# Designing a miniprotein binder for Natronorubrum cytidine deaminase

The target was a cytidine deaminase from Natronorubrum, an enzyme that converts cytidine to uridine.

Target sequence: MNETELLEAARDVQSDAHVPYSEYRVGAALETADGEVFVGCNLENANYSNSLHAEEVAVAEAVKNGHRDFARLAVSSGRRDGVTPCGMCRQTLAEFCDDDLLVICDEGEDEDPMEYTLGGLLPNTITEEMLE

The site consisted mostly of loops, with some helix and strand. The helical binder had 79 residues.

Starting binder: GPPDYDLSNPDDAQELVDFLDERVFRFMMPEDAAPLLYFLREAIETGDVEAVRRNLQAMADGVSDPVLQRYIYEILAQN

Structure prediction before any mutation:
Amino acid sequence: MNETELLEAARDVQSDAHVPYSEYRVGAALETADGEVFVGCNLENANYSNSLHAEEVAVAEAVKNGHRDFARLAVSSGRRDGVTPCGMCRQTLAEFCDDDLLVICDEGEDEDPMEYTLGGLLPNTITEEMLE
Amino acid sequence: GPPDYDLSNPDDAQELVDFLDERVFRFMMPEDAAPLLYFLREAIETGDVEAVRRNLQAMADGVSDPVLQRYIYEILAQN
């Protein structure tokens, strides 16, 4: 599956999201080392701590089907802002994915996607000037 | 340090939530930030100050940047 097709899979699965509170839809498409693709979307809960992330759902499906080696992850949201690289759930992905996992963040149909490695995703640091 | 927000004052709480809405998406998964912002605004509209505190606590616990995290914790400690 080429990069464009992986992004399309992430975009398409957003429509299945359960987001009655925020209406912020996220889709994820996870490609295994042998080329299979598993998708996930976010599932909100009135109890916030029980919500499931799109990326986690995709990983869970892949692992449930016996896959432990992953090559690429595409992430897409329905908002212009897209998925920020520093907002990734690094702990869950790091449990199953190597630091060289390619993470492709959808910037919209008119923009090239942003590409990162899982190990290269770093949180931005807010300075105290930005908080005052 | 953060302003002296009074979370029981809906104008203060709304100003804080607008400030966080502009900044949190860089430091928190959008799947976490977006619903927390929704629940914060809902709590302000209903005057449920305990829900405001609860959702700010959840946001601070999930934010990846220690400066923003400490900022929210300081506001919580003042209220």

All structures and binding effects here were computed, not measured. Each step modified the incumbent, the best design so far, and only predicted improvements were carried forward.

## 1. M29I/E31S

Binder loop residue M29 packed on target H53, M88 and C89. In helix 2, E31 touched target V26, N42 and H53 and hydrogen-bonded to the A54 backbone. The prediction read as a loss in affinity. No reliable pose emerged, suggesting that the branched isoleucine, the short serine or both fitted this recess poorly.

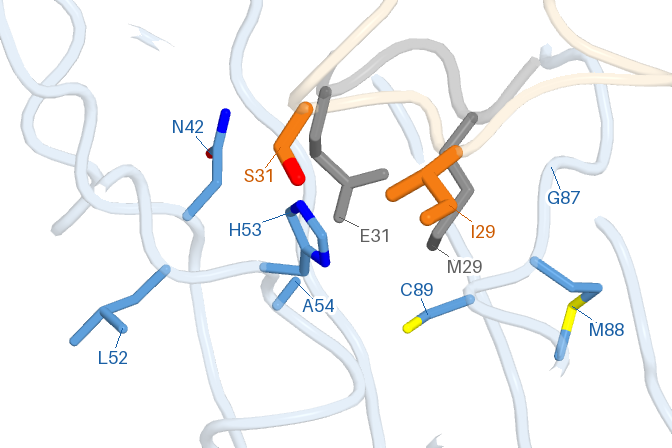
E31S and M29I near target H53, A54 and M88, with old side chains gray, new ones orange and target residues blue. Only one of the repeated predictions is pictured each time, with dashes for its possible hydrogen bonds; some don't hold up in repeat predictions, and the text doesn't count them.

## 2. Y38F/D65G

Y38, in helix 2, rested on target Y21, while loop residue D65 touched target T125 and hydrogen-bonded to the I126 backbone. With these changes, the target was expected to find an essentially unchanged partner. F38 kept the ring contact, so the hydroxyl seemed dispensable. The binder lost its packing on target I126 at little apparent cost.

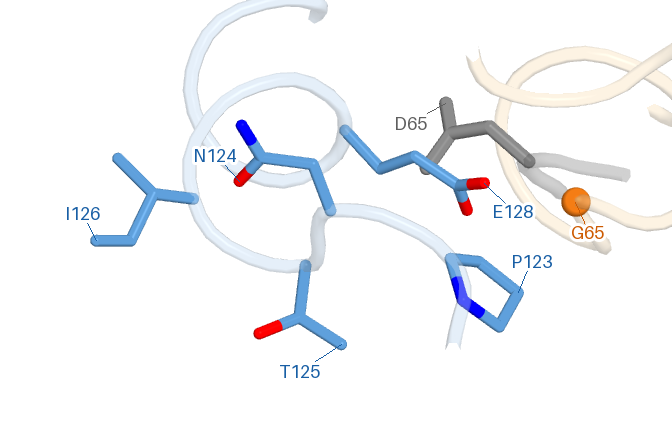
D65G beside target T125, I126 and E128.

## 3. F25L/R26L/Y71S

F25 and R26, in helix 1, grazed target T84 and C86, and Y71, in helix 4, packed on target L131. Modelling suggested poorer binding. The pose became uncertain; losing aromatic bulk may have weakened the interface or the binder's own fold.

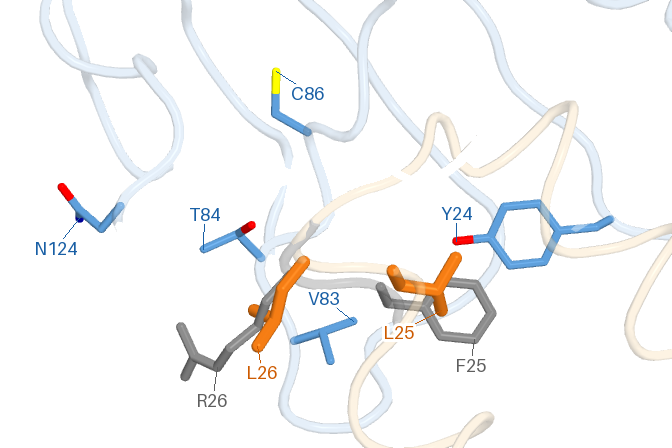
F25L and R26L near target Y24, T84 and C86.

## 4. P30V

P30, at the start of helix 2, lay against target Y24. The predicted binding verdict was neutral. Valine kept that contact, suggesting that either small nonpolar residue could serve, although binder L68 lost touch with target I126.

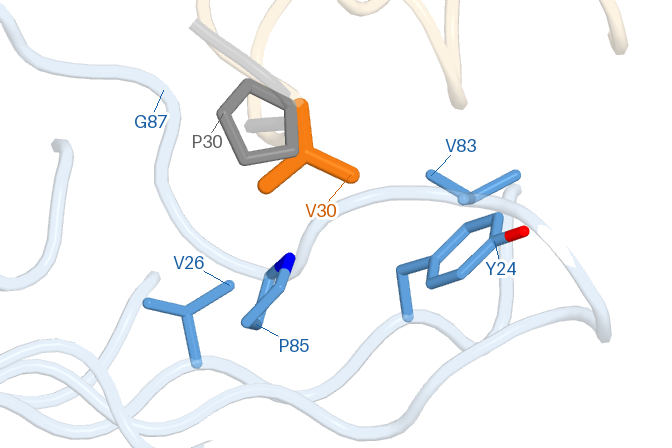
P30V beside target Y24 and P85.

## 5. R26K/G62D

R26 only brushed the target around C86 and N124, and G62, in helix 3, had no steady contact. This variant was predicted to stabilize binding and became the incumbent. D62 hydrogen-bonded to target Y48, while K26 made no lasting contact and some packing on target N124, T125 and L131 disappeared. The new bond was a plausible cause, but neither change was tested alone.

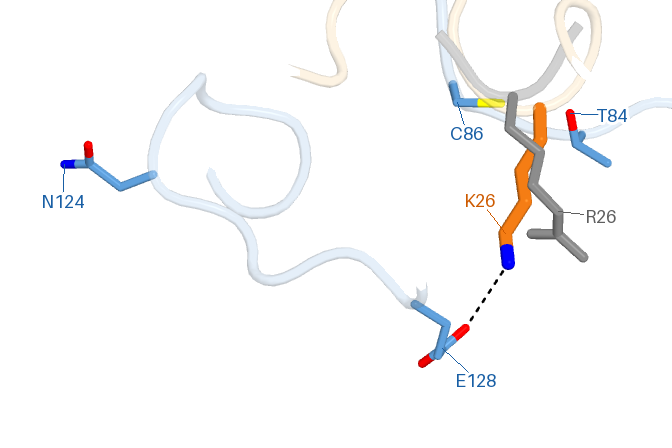
R26K near target C86 and N124.

## 6. F25A/E31Y

F25 now skimmed target R79, and E31 still reached the target A54 backbone. The model flagged a possible large affinity loss. No dependable pose was found. Tyrosine may have been too bulky for the glutamate's recess, and alanine may have left a gap in the binder.

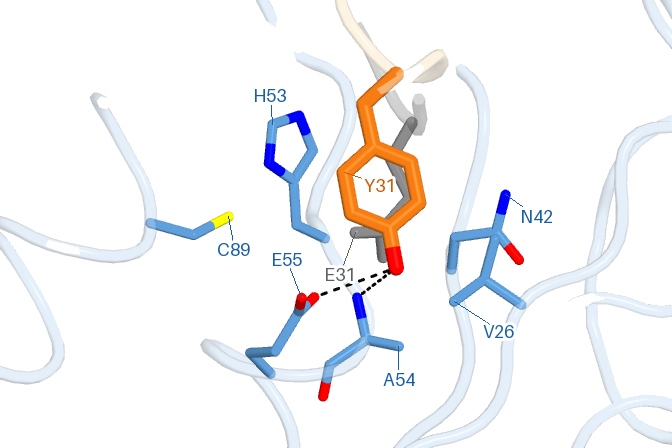
E31Y among target N42, H53, A54 and E55.

## 7. A34H

A34, in helix 2, packed on target Y24. The computed result pointed to no real difference. Histidine kept the contact, suggesting room for a ring here. New contacts elsewhere, including a salt bridge from binder D32 to target R90, brought no evident benefit.

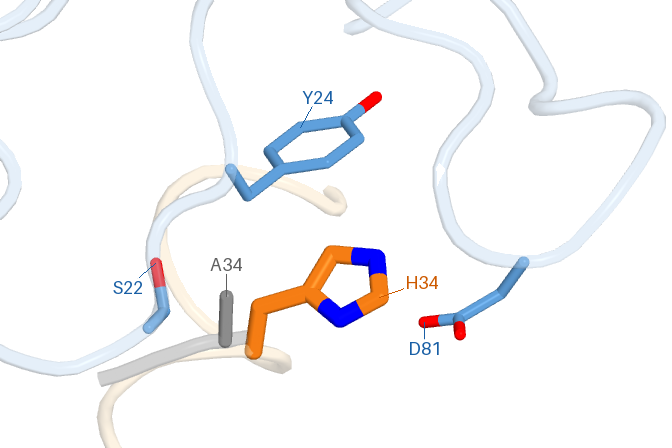
A34H beside target S22 and Y24.

## 8. M29Y/D32G/S64E

M29 sat against target H53, M88 and C89. D32, in helix 2, packed on target Y48 and hydrogen-bonded to H53, while loop residue S64 had no steady partner. The target was predicted to find this a looser binder. The pose shifted, Y29 moved to target C86, and G32 kept only faint contact. A salt bridge from E64 to target R90 apparently could not compensate.

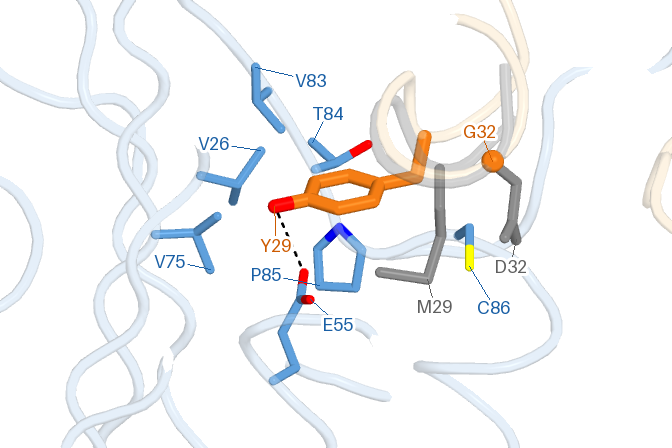
M29Y and D32G with target V26, P85 and C86.

## 9. R23G/A34T/V67F

R23, in helix 1, had no stable target contact, A34 touched target Y24, and V67, in helix 4, touched target L131. Modelling suggested much poorer binding. No credible pose remained. Glycine and threonine both favor helices less than the residues they replaced, though the bulky phenylalanine could also have been responsible.

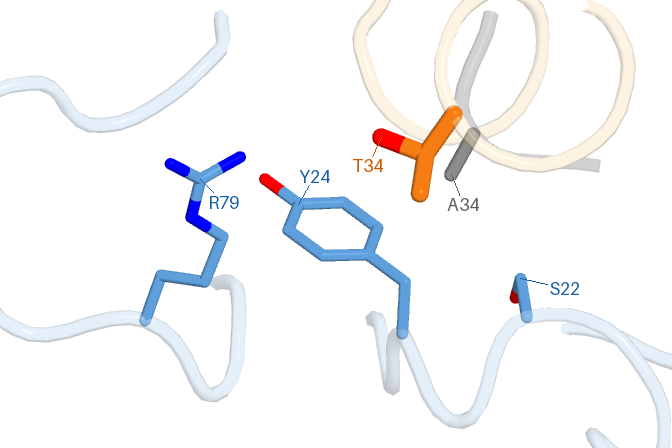
A34T near target S22 and Y24.

## 10. P35L

P35, in helix 2, packed on target E44. Here the predicted verdict was favorable, giving a new incumbent. Leucine kept that contact and also reached target Y21 and Y48, while binder F25 and Y38 gained packing on target Y24 and S22. The longer nonpolar side chain probably filled the space between the tyrosines, and removing proline may have steadied the helix.

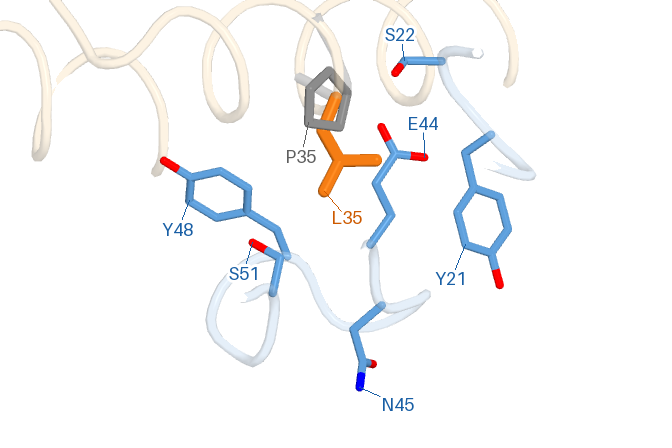
P35L among target Y21, E44 and Y48.

## 11. D32E/Y38F/V67E

D32 contacted target Y48 and H53, Y38 lay on target Y21 and S22, and V67 packed on target I126, E128 and L131. The variant was computed to be strongly destabilizing for binding. E32 hydrogen-bonded to both its partners and F38 kept its packing, but E67 lost contact. Placing a charge by that hydrophobic patch and an acidic neighbor was a plausible culprit, though it was not isolated.

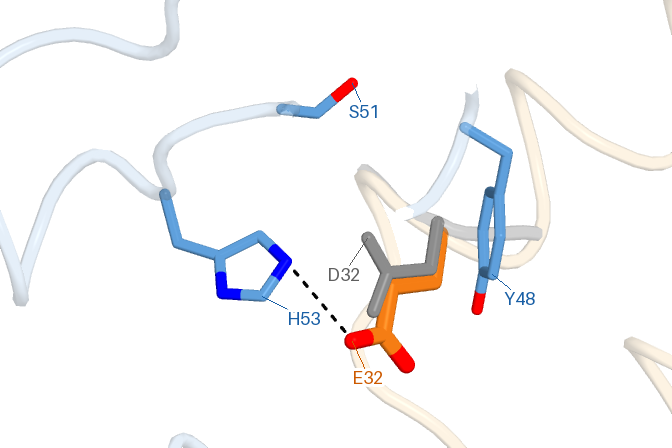
D32E beside target Y48 and H53.

## 12. L35R

L35 nestled among target Y21, E44 and Y48. The prediction flagged a steep drop in affinity. Arginine kept those contacts and added hydrogen bonds to the backbone of target N45 and A46. These probably failed to repay the cost of stripping water from a charged group.

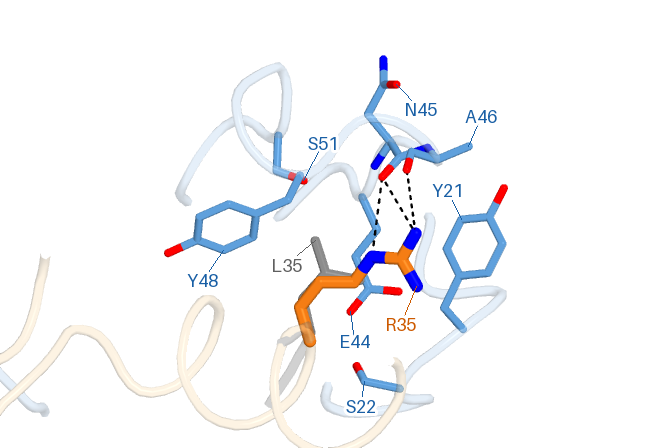
L35R among target Y21, N45, A46 and Y48.

## 13. E31R/D65N/V67L

E31 bonded to the target A54 backbone despite the like charge of nearby E55. D65 bonded to the target I126 backbone, and V67 packed alongside. The prediction read as a large loss in affinity. R31 formed a salt bridge with target E55 but gave up the backbone bond, while N65 and L67 largely disengaged. Pairing opposite charges apparently did not offset those losses.

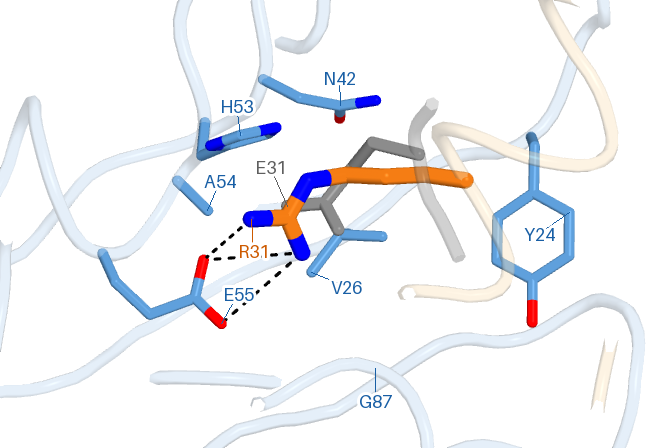
E31R near target H53, A54 and E55.

## 14. Y38F/F39I/Y71L

Y38 touched target Y21 and S22, its neighbor F39 covered target Y21 and A46, and Y71 lay on target L131. The target was expected to find a much looser partner. I39 shifted to target Y48, L71 barely reached L131, and binder D62 lost its hydrogen bond. Since Y38F was tolerated in step 2, the missing rings at 39 and 71 were likelier causes.

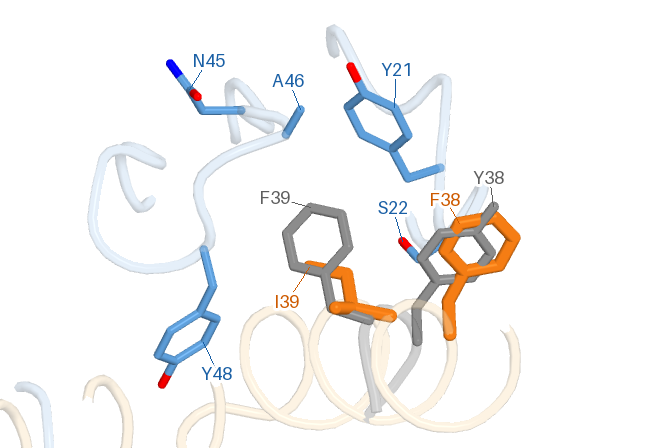
F39I and Y38F near target Y21, A46 and Y48.

## 15. D32E/L35Y/D65M

D32 bonded to target H53, L35 sat between target Y21 and Y48, and D65 bonded to the target I126 backbone. Calculations suggested far poorer binding. The pose was unresolved, so contacts offered no explanation, but larger side chains at 32 and 35 may have crowded the interface.

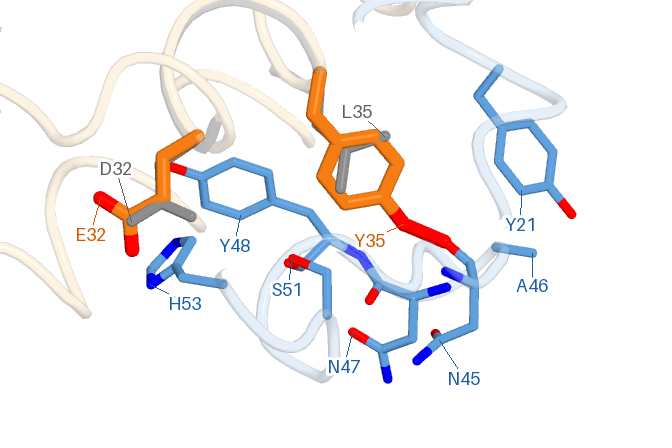
L35Y and D32E near target Y21, Y48 and H53.

## 16. R23L/K26R/P30V

R23 grazed target M130, K26 grazed target C86 and N124, and P30 packed on target Y24. The modelled verdict was favorable, and this became the incumbent. L23 lightly touched target I126, M130 and L131, the restored R26 made a backbone hydrogen bond to target N124, and V30 added packing on target P85. P30V alone had been neutral earlier, so the gain may have depended on the other changes or the newer background.

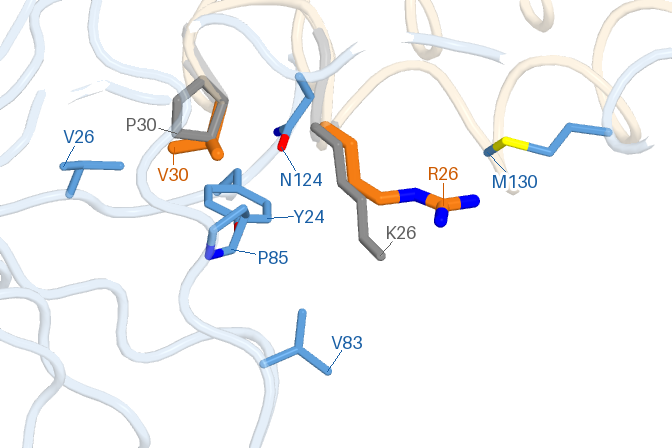
P30V and K26R near target Y24, P85 and N124.

## 17. L36V/Y38V

In helix 2, L36 packed on target Y48, and Y38 on target Y21 and S22. The pair was predicted to destabilize binding sharply. Both valines kept the same partners, so the contacts did not explain this. Smaller, branched side chains may have covered less surface and weakened the helix.

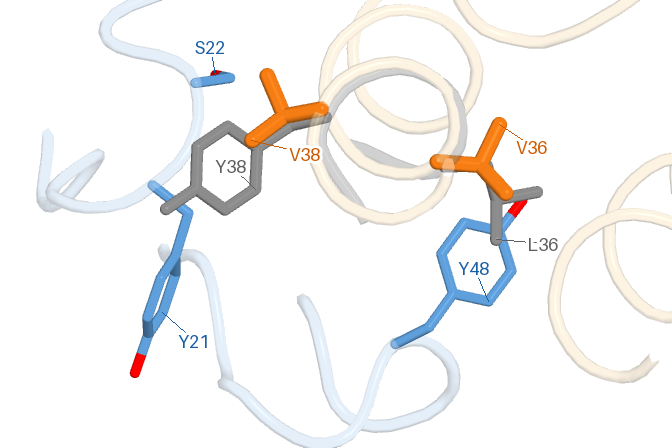
Y38V and L36V beside target Y21, S22 and Y48.

## 18. V30F/D32Y/V67Y

V30 touched target Y24 and P85, D32 touched target Y48 and H53, and V67 touched target I126. The model flagged a possible major affinity loss. No convincing pose emerged, perhaps because aromatic rings overfilled spaces suited to compact residues.

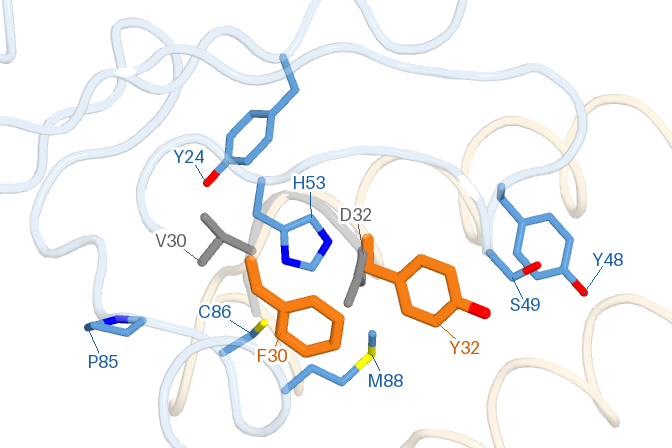
V30F and D32Y near target Y24, Y48, H53 and P85.

## What the predictions favored

The best design came from step 16 and carried R23L/P30V/P35L/G62D. It had a confidently modelled interface and was predicted to bind far better than the start.

Final binder: GPPDYDLSNPDDAQELVDFLDELVFRFMMVEDAALLLYFLREAIETGDVEAVRRNLQAMADDVSDPVLQRYIYEILAQN

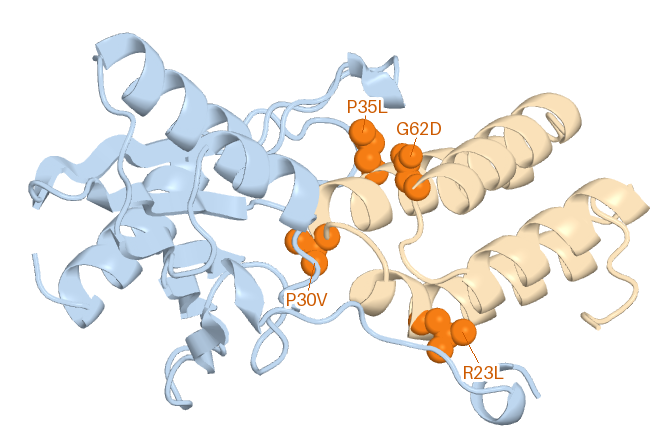
The final complex, with the target pale blue, the binder pale orange and side chains that differ from the start as orange spheres.

The predictions favored an interface centered on binder helix 2 and the loop before it. The clearest evidence supported leucine at 35, between target Y21 and Y48, flanked by L36 and aromatic rings at 38 and 39. The best design also kept flexible M29 against target H53, M88 and C89, a compact nonpolar residue at 30, and acidic side chains at 31, 32 and 62, hydrogen-bonding to the target A54 backbone, H53 and Y48 respectively. Binder F27, V67, L68 and Y71 covered the hydrophobic patch at target I126 and L131. Most of these preferences rested on combined changes and remained tentative.

The predictions argued against arginine at 35 and against combinations that replaced M29, E31 or D32, put charge or bulk at 67, or removed the rings at 25, 39 or 71. Extra hydrogen bonds and salt bridges did not reliably make up for a poorer fit.